A binder for this site on beta-hydroxyacyl-ACP dehydratase from Flavobacteriales has to cover greasy, aromatic side chains while also satisfying nearby charges and exposed backbone groups. Burying the former releases water favorably, but burying the latter costs energy unless they find partners.

Target sequence: MTTSKKIPAVDLIPQKEPFVFVDHVFDFTDKMFKSTFEVPENHVFVEDGELLKAGFVEVVAQSLAAGLTFFNKDESPKIGFIGEVKGFKINGKAKVKDVLDVAVEVQNEVFNVLIISGKISIQGNLIAEGLLKLVIQDQ

Starting design, an 89-residue minibinder: EEEEELYMPAPPDGSDEGKKLMLEEAKRMLRMIEDSDDELYDAFKKHYRKFIKAIEDDDGGDPRRVRRLIAKIFEAFVDIQQKRDEEEQ

Here is the predicted structure of the unmutated complex.
């Protein structure tokens, strides 16, 4: 497939700076979303020049949120909570200025609960992956 | 009835309302685990207590300190989740 247009994610998620963990989203279906995030200097989840574990988890969650908002053409993002992190393995480091390539897939959906998989790569090398249980709140 | 499971709260948006919501959530989370002797919860309890104190005290309004405490709370949540995952194996 040709290069997809990358859509800024900041207006597609409920979070605001300094808690933004997604720059752009692209290549969406109803169940699969891709995003990028460049690790900023002085980000609240950066410590000693490296992204915290919780930063990897939040990157996955916000990528899904942005992708769903855009794909469903919602006027405002829905609020979601991370209820579970399962099998989350981090085998590499994300340093300031590294660009994270994120792939998210919805594995299962029951009512307002989503089970999603996330994979994070830097320059084609997988550095983290895992499952999240997200609870989407209807308002 | 309220859900009795730990979860990762939404980060505040920097507004007074956002801080109030996270404060109420922090108090709820502490009530859920305050009687536990499990050392895994020690960091979670510590950072939430510091967060509550920072928001409620006149001196606790430093945004950088509050943001760092939020990051530590989230990190502690992930540590708990990973430890539970390991124990199930």
């Amino acid at each position: 497939m040709t290069t997809s247009k990358k859509i800024p994610a900041v207006d597609l998620i409920p979070q605001k700076e300094p808690f933004v963990f997604v720059d752009h989203v692209f290549d969406f279906t109803d169940k699969m979303f891709k995003s990028t995030f460049e690790v900023p200097e002085n980000h609240v989840f950066v410590e000693d020049g490296e992204l915290l574990k919780a930063g990897f988890v939040e990157v996955v969650a916000q990528s899904l949120a942005a992708g769903l908002t855009f794909f469903n053409k919602d006027e405002s993002p829905k609020i979601g909570f991370i209820g579970e992190v399962k099998g989350f393995k981090i085998n590499g480091k994300a340093k300031v200025k590294d660009v994270l390539d994120v792939a998210v897939e919805v594995q299962n959906e029951v009512f307002n609960v989503l089970i999603i998989s996330g994979k994070i790569s830097i320059q084609g090398n997988l550095i983290a992956e895992g499952l999240l249980k997200l609870v989407i709140q209807d308002q | 009835e309220e859900e009795e499971e730990l979860y990762m709260p939404a980060p505040p948006d920097g507004s007074d309302e956002g801080k109030k919501l996270m404060l109420e959530e922090a108090k709820r989370m502490l009530r859920m685990i305050e009687d536990s002797d499990d050392e895994l919860y020690d960091a979670f309890k510590k950072h939430y207590r510091k967060f509550i104190k920072a928001i409620e005290d006149d001196d606790g309004g430093d945004p950088r300190r509050v943001r760092r405490l939020i990051a530590k709370i989230f990190e502690a949540f992930v540590d708990i989740q990973q430890k539970r995952d390991e124990e199930e194996q």

The binder meets the target mainly through an N-terminal loop and its third helix. Each step mutates the working design, the best so far, and is judged against it. All structures and binding outcomes here are computer predictions, not measurements.

## Step 1: E75D+Q81Y

In the binder's third helix, E75 lies against target L52 and K53 and hydrogen-bonds to the backbone of K53 and A54. Binder Q81 rests on target E84 and V85, bonding to the V85 backbone. Mutating both is expected to hurt. D75 keeps the backbone bonds and adds a salt bridge to K53 but leaves L52, while Y81 bonds to target G83 instead of V85. Binder Q82 also loses its bond to K53. These losses may outweigh the gains, and the pair is dropped.

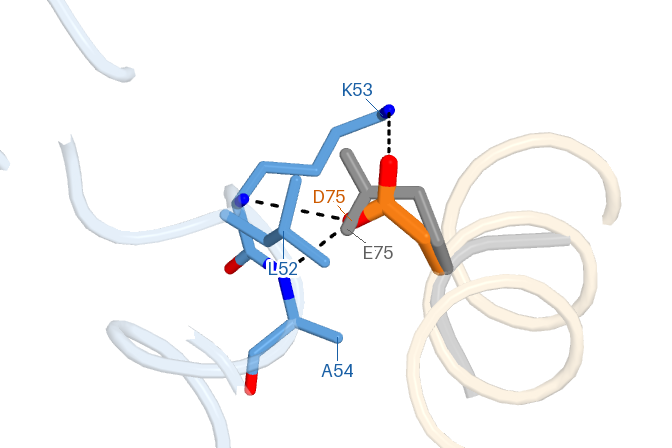
E75D beside target L52, K53 and A54, with the old side chain gray, the new one orange and target residues blue. In every panel, a dashed line is a polar contact in that particular model; only those that persist from model to model count as bonds in the text.

## Step 2: E75T+Q82W

Binder E75 caps the target backbone at K53 and A54, and Q82 hydrogen-bonds to target K53 and the F88 backbone. Replacing them is also expected to hurt. T75 only grazes the target, while W82 leans on target F88 and I90. The added hydrophobic contact probably cannot repay the lost hydrogen bonds.

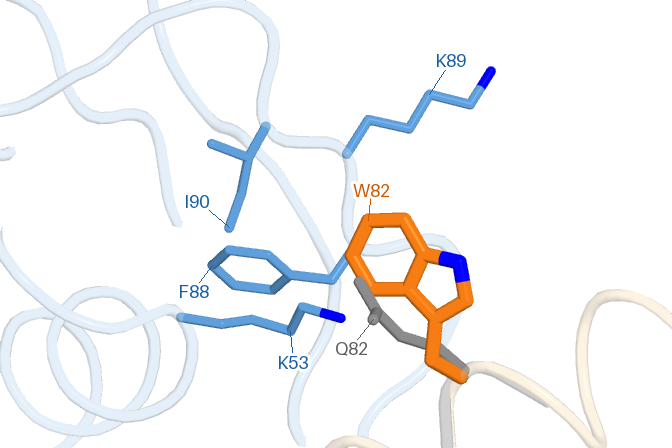
Q82W with target K53, F88, K89 and I90.

## Step 3: L6I+A10L

In the binder's loop, L6 brushes target G83 and A10 has no lasting contact. This pair is expected to help, and both mutations enter the working design. I6 remains peripheral, but L10 reaches target I79. That new hydrophobic contact is the likelier cause, although neither mutation is tested alone.

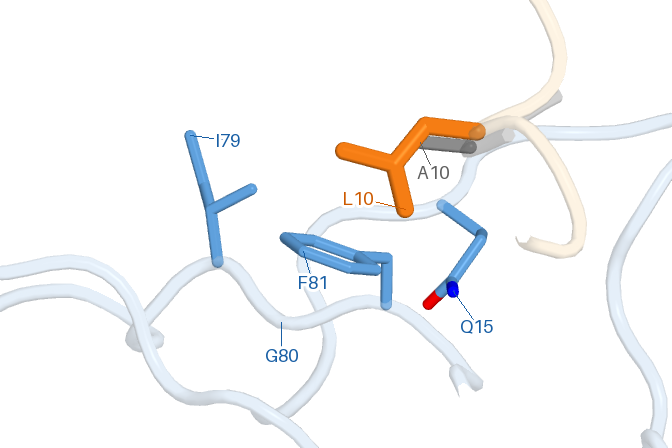
A10L with target Q15, I79, G80 and F81.

## Step 4: M8F

Binder M8 nestles against target E58 and I82, and its backbone pairs with that of I82. Phenylalanine here is expected to hurt badly, and no reliable bound arrangement emerges. Methionine is slender and flexible, so a rigid ring may simply not fit the same space.

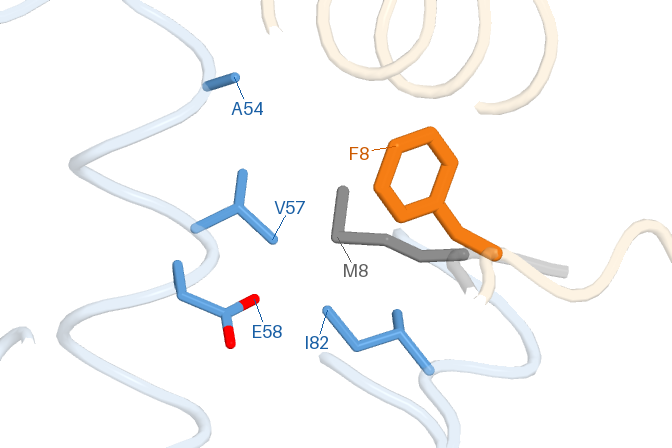
M8F with target A54, V57, E58 and I82.

## Step 5: F77L+D85R

Binder F77 touches target I82, while D85 forms a salt bridge with target K86 and bonds to the G87 backbone. The prediction is that these mutations hurt. The binder shifts, L77 makes only glancing contact, and R85 sets a positive charge beside K86. Repulsion is a plausible cause, but the smaller side chain at 77 may contribute.

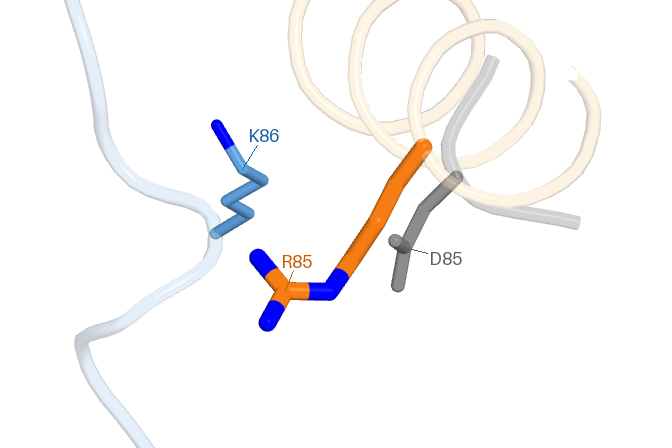
D85R near target K86, with the old binder laid onto the new pose.

## Step 6: M8R+V78E

Binder M8 sits against target E58 and I82, and V78 against target A54. Charging both positions is expected to hurt severely, leaving no dependable model of the complex. Charged groups are costly to strip of water, which may explain the result despite the nearby acid E58. Either mutation could be responsible.

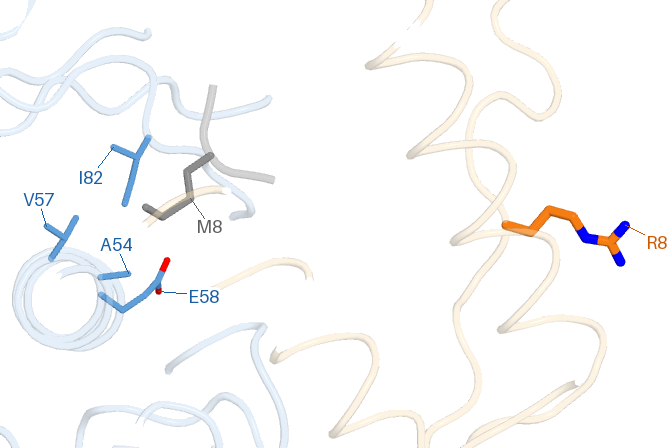
M8R laid onto the earlier design's pose, with target A54, V57, E58 and I82.

## Step 7: I70P+A71W

Binder I70 and A71 cover target F19 and F45, respectively. This pair, too, is expected to hurt greatly, and the binder finds no convincing placement. Proline interrupts a helix's backbone hydrogen bonding, and tryptophan needs far more room than alanine, so either could disrupt the fit.

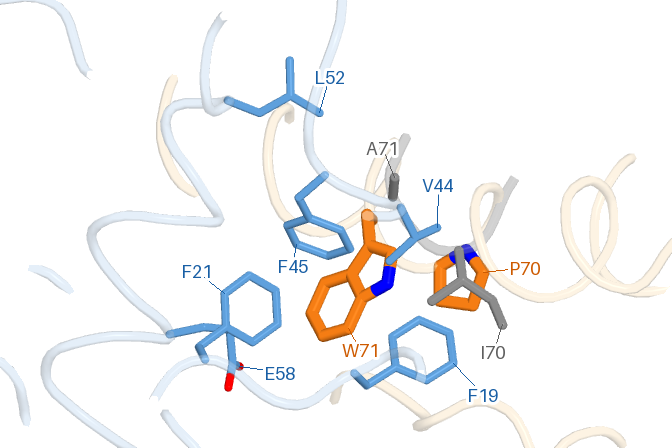
A71W and I70P laid onto the earlier design's pose, with target F19, F21, V44, F45, L52 and E58.

## Step 8: R67N

Binder R67, in the third helix, lies across target P18 and V44. Asparagine is expected to help and joins the working design. N67 settles against target F19 instead, while binder F77 loses touch with target I82. A compact, neutral side chain may suit this nonpolar patch better than a long, charged one.

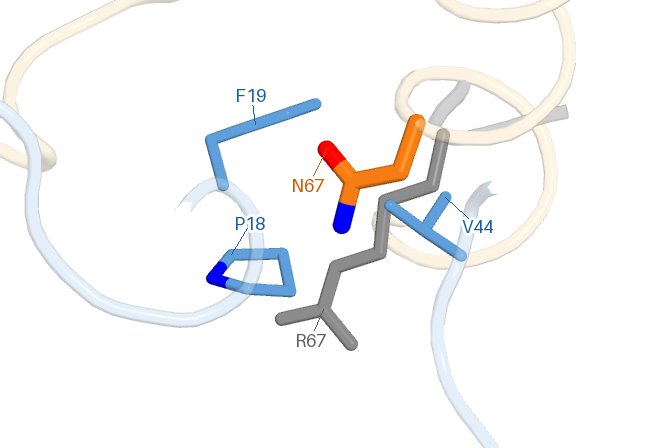
R67N with target P18, F19 and V44.

## Step 9: M8L+Q81Y

Binder M8 contacts target E58 and I82, and Q81 bonds to the target's V85 backbone. Together, these mutations are expected to hurt. L8 preserves the backbone pairing with I82 but loses the side-chain packing, and Y81 again bonds to target G83. The salt bridge from binder D85 to target K86 also disappears. Branched leucine may fit less well than methionine, though tyrosine has now appeared in two unfavorable pairs.

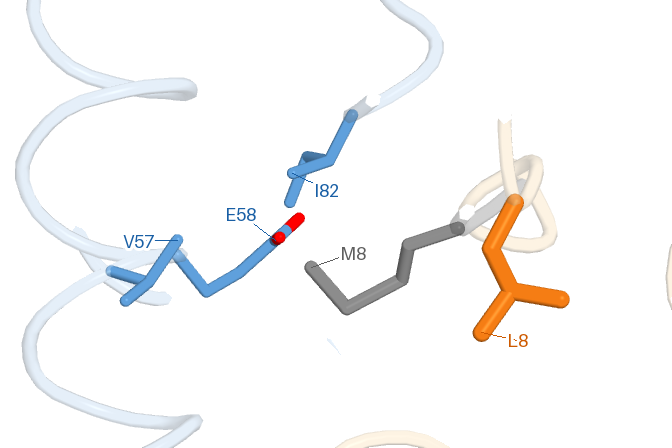
M8L with target V57, E58 and I82.

## Step 10: E75D+Q82L

Binder E75 bonds to the backbone of target K53 and A54, and Q82 links target K53 with the F88 backbone. The combination is expected to hurt. D75 retains its backbone bonds and gains a salt bridge to K53, whereas L82 merely rests on F88. As with tryptophan, losing the glutamine's hydrogen bonds is a likely cost, though the aspartate may share the blame.

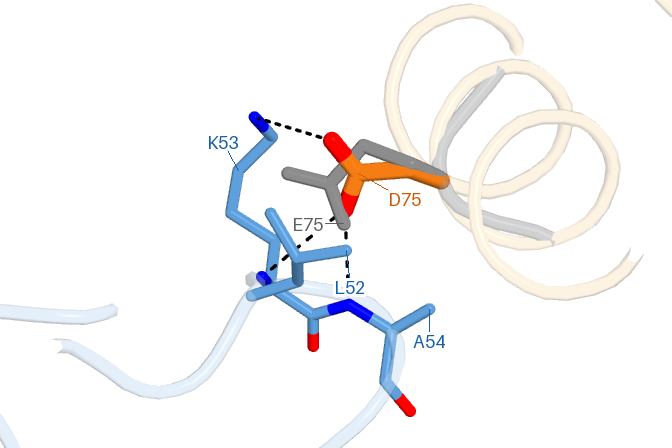
E75D with target L52, K53 and A54.

## Step 11: D79S

Binder D79 forms a salt bridge with target K53. Serine in its place is expected to hurt. S79 still hydrogen-bonds to the lysine, so this single mutation suggests that the negative charge matters beyond the hydrogen bond itself.

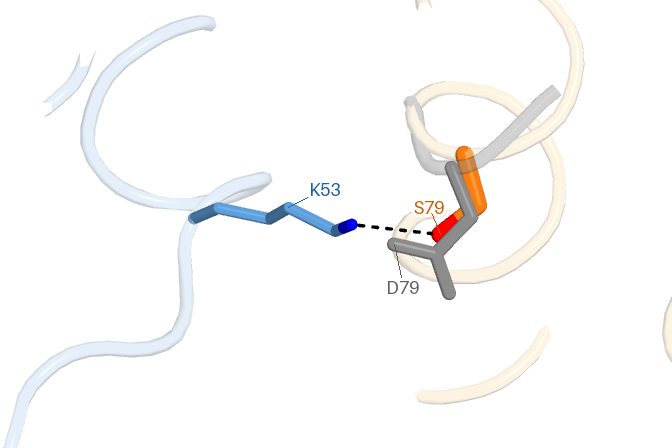
D79S beside target K53.

## Step 12: A71V+Q81N

Binder A71 touches target F45, and Q81 bonds to the backbone of target V85. The pair is expected to make little difference and is not kept. V71 extends its contact to target V44 and N81 preserves the V85 bond, but binder Q82 loses its bond to the target's F88 backbone. Both mutations may be tolerated, or their effects may cancel.

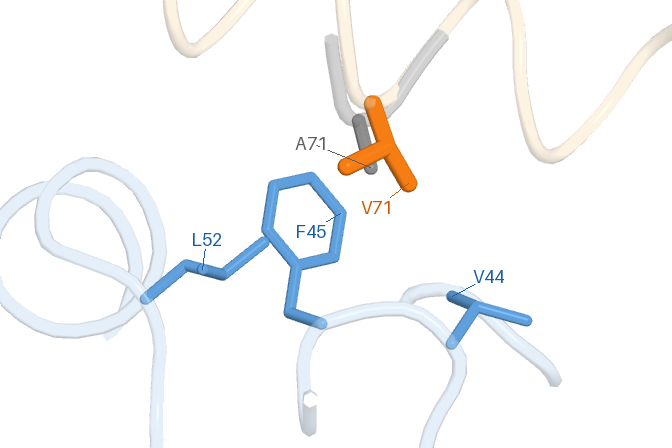
A71V with target V44, F45 and L52.

## Step 13: P9M

Binder P9, in the loop, only skims target F81. Methionine is expected to leave binding about the same, so proline stays. M9 spreads over target I79, G80 and F81, and binder L10 gains contacts, but binder M8 and N67 lose their packing on target I82 and F19. The rearrangement seems to give up as much as it gains.

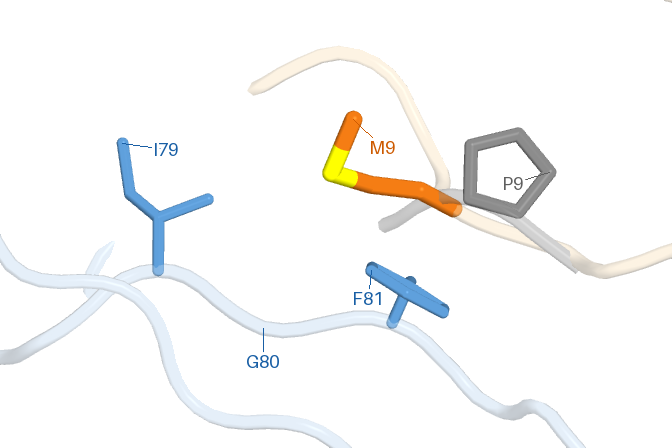
P9M with target I79, G80 and F81.

## Step 14: N67Q+F74L

Binder N67 rests on target F19, and F74 on target F45 and E58. Changing both is expected to hurt. Q67 reaches target P18 and V44 as well as F19, while L74 keeps F45 but loses E58. Removing the ring may leave a gap, although the longer side chain at 67 could also be unfavorable, as arginine appears to be.

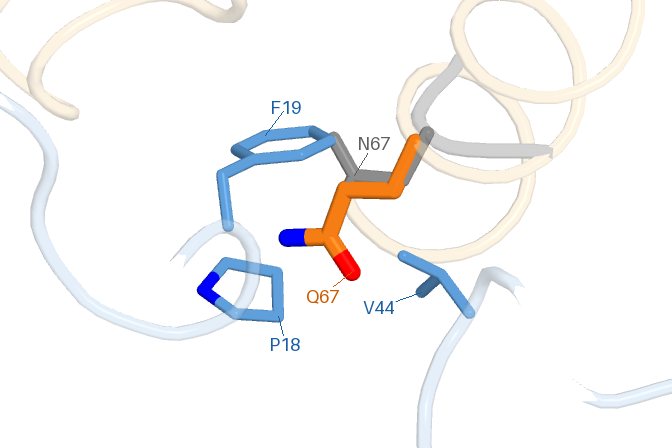
N67Q with target P18, F19 and V44.

## Step 15: Q81T

Binder Q81 touches target V85 and bonds to its backbone. On its own, threonine is expected to hurt. T81 still touches V85 but makes no hydrogen bond, and binder Q82 loses its bond to target K53. Threonine apparently gives up a polar contact without adding packing, and its branching near the backbone is unfavorable in a helix.

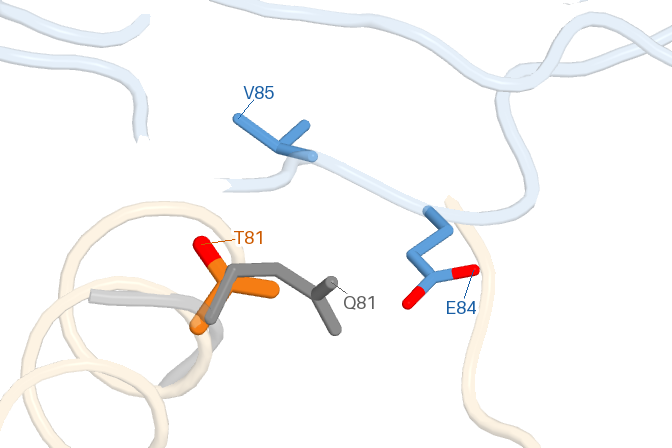
Q81T with target E84 and V85.

## Step 16: P9E+Q81L

Binder P9 has only a faint contact with target F81, and Q81 bonds to the target's V85 backbone. This pair is expected to help and is carried forward. E9 hydrogen-bonds to target Q15 and lies on I79 and F81, despite approaching the like charge of E58. Binder L10 gains a backbone bond to Q15 and contacts with target F19 and F21. L81 forgoes the hydrogen bond but, unlike threonine, covers target G83, E84 and V85. A better-seated loop and broader packing may outweigh the losses, which include binder D85's salt bridge, but the credit cannot be divided between the mutations.

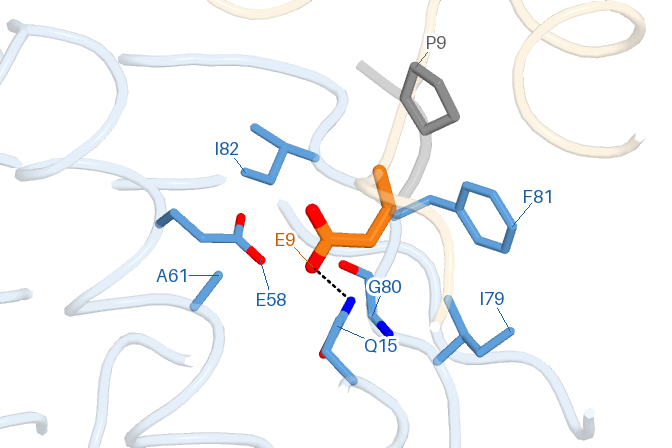
P9E with target Q15, E58, A61, I79, G80, F81 and I82.

## The final design

The best design overall carries L6I+P9E+A10L+R67N+Q81L. It is predicted to bind far better than the starting design, with a confidently modelled interface.

Final sequence: EEEEEIYMELPPDGSDEGKKLMLEEAKRMLRMIEDSDDELYDAFKKHYRKFIKAIEDDDGGDPRRVNRLIAKIFEAFVDILQKRDEEEQ

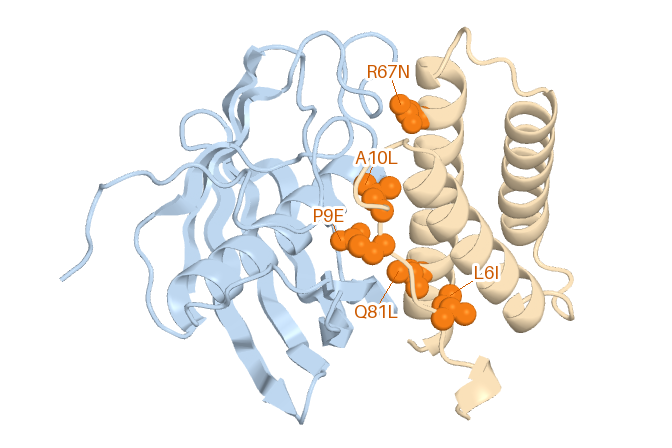
The final complex, with the target pale blue, the binder pale orange and side chains that differ from the start as orange spheres.

## What this target wants

In the binder's loop, the predictions favor methionine at 8, with its backbone paired to target I82, and leucine at 10, which ends up against target F19, F21, F45 and E58. Glutamate at 9 reaches target Q15, though its benefit is seen only alongside leucine at 81.

Along the third helix, they favor a compact, neutral asparagine at 67, followed by a nonpolar face: I70 on target F19, a small residue at 71 and aromatic F74 on target F45, V78 on target A54, and L81 along the target's G83–V85 strand. Polar residues complete the interface. Binder E75 caps the backbone of target K53 and A54, D79 supplies negative charge to K53, and Q82 links K53 to the target's F88 backbone. The binder's acidic D85 and E88 face target K86.

The clearest things to avoid, each tested alone, are phenylalanine at binder position 8, serine at 79 and threonine at 81. Paired mutations also argue against proline or great bulk at 70–71, charges at 8 and 78, shortening E75 or F74, tyrosine at 81, hydrophobic replacements for Q82, and positive charge facing target K86. Extra contacts appear worthwhile only when they outweigh the packing and polar partners they displace.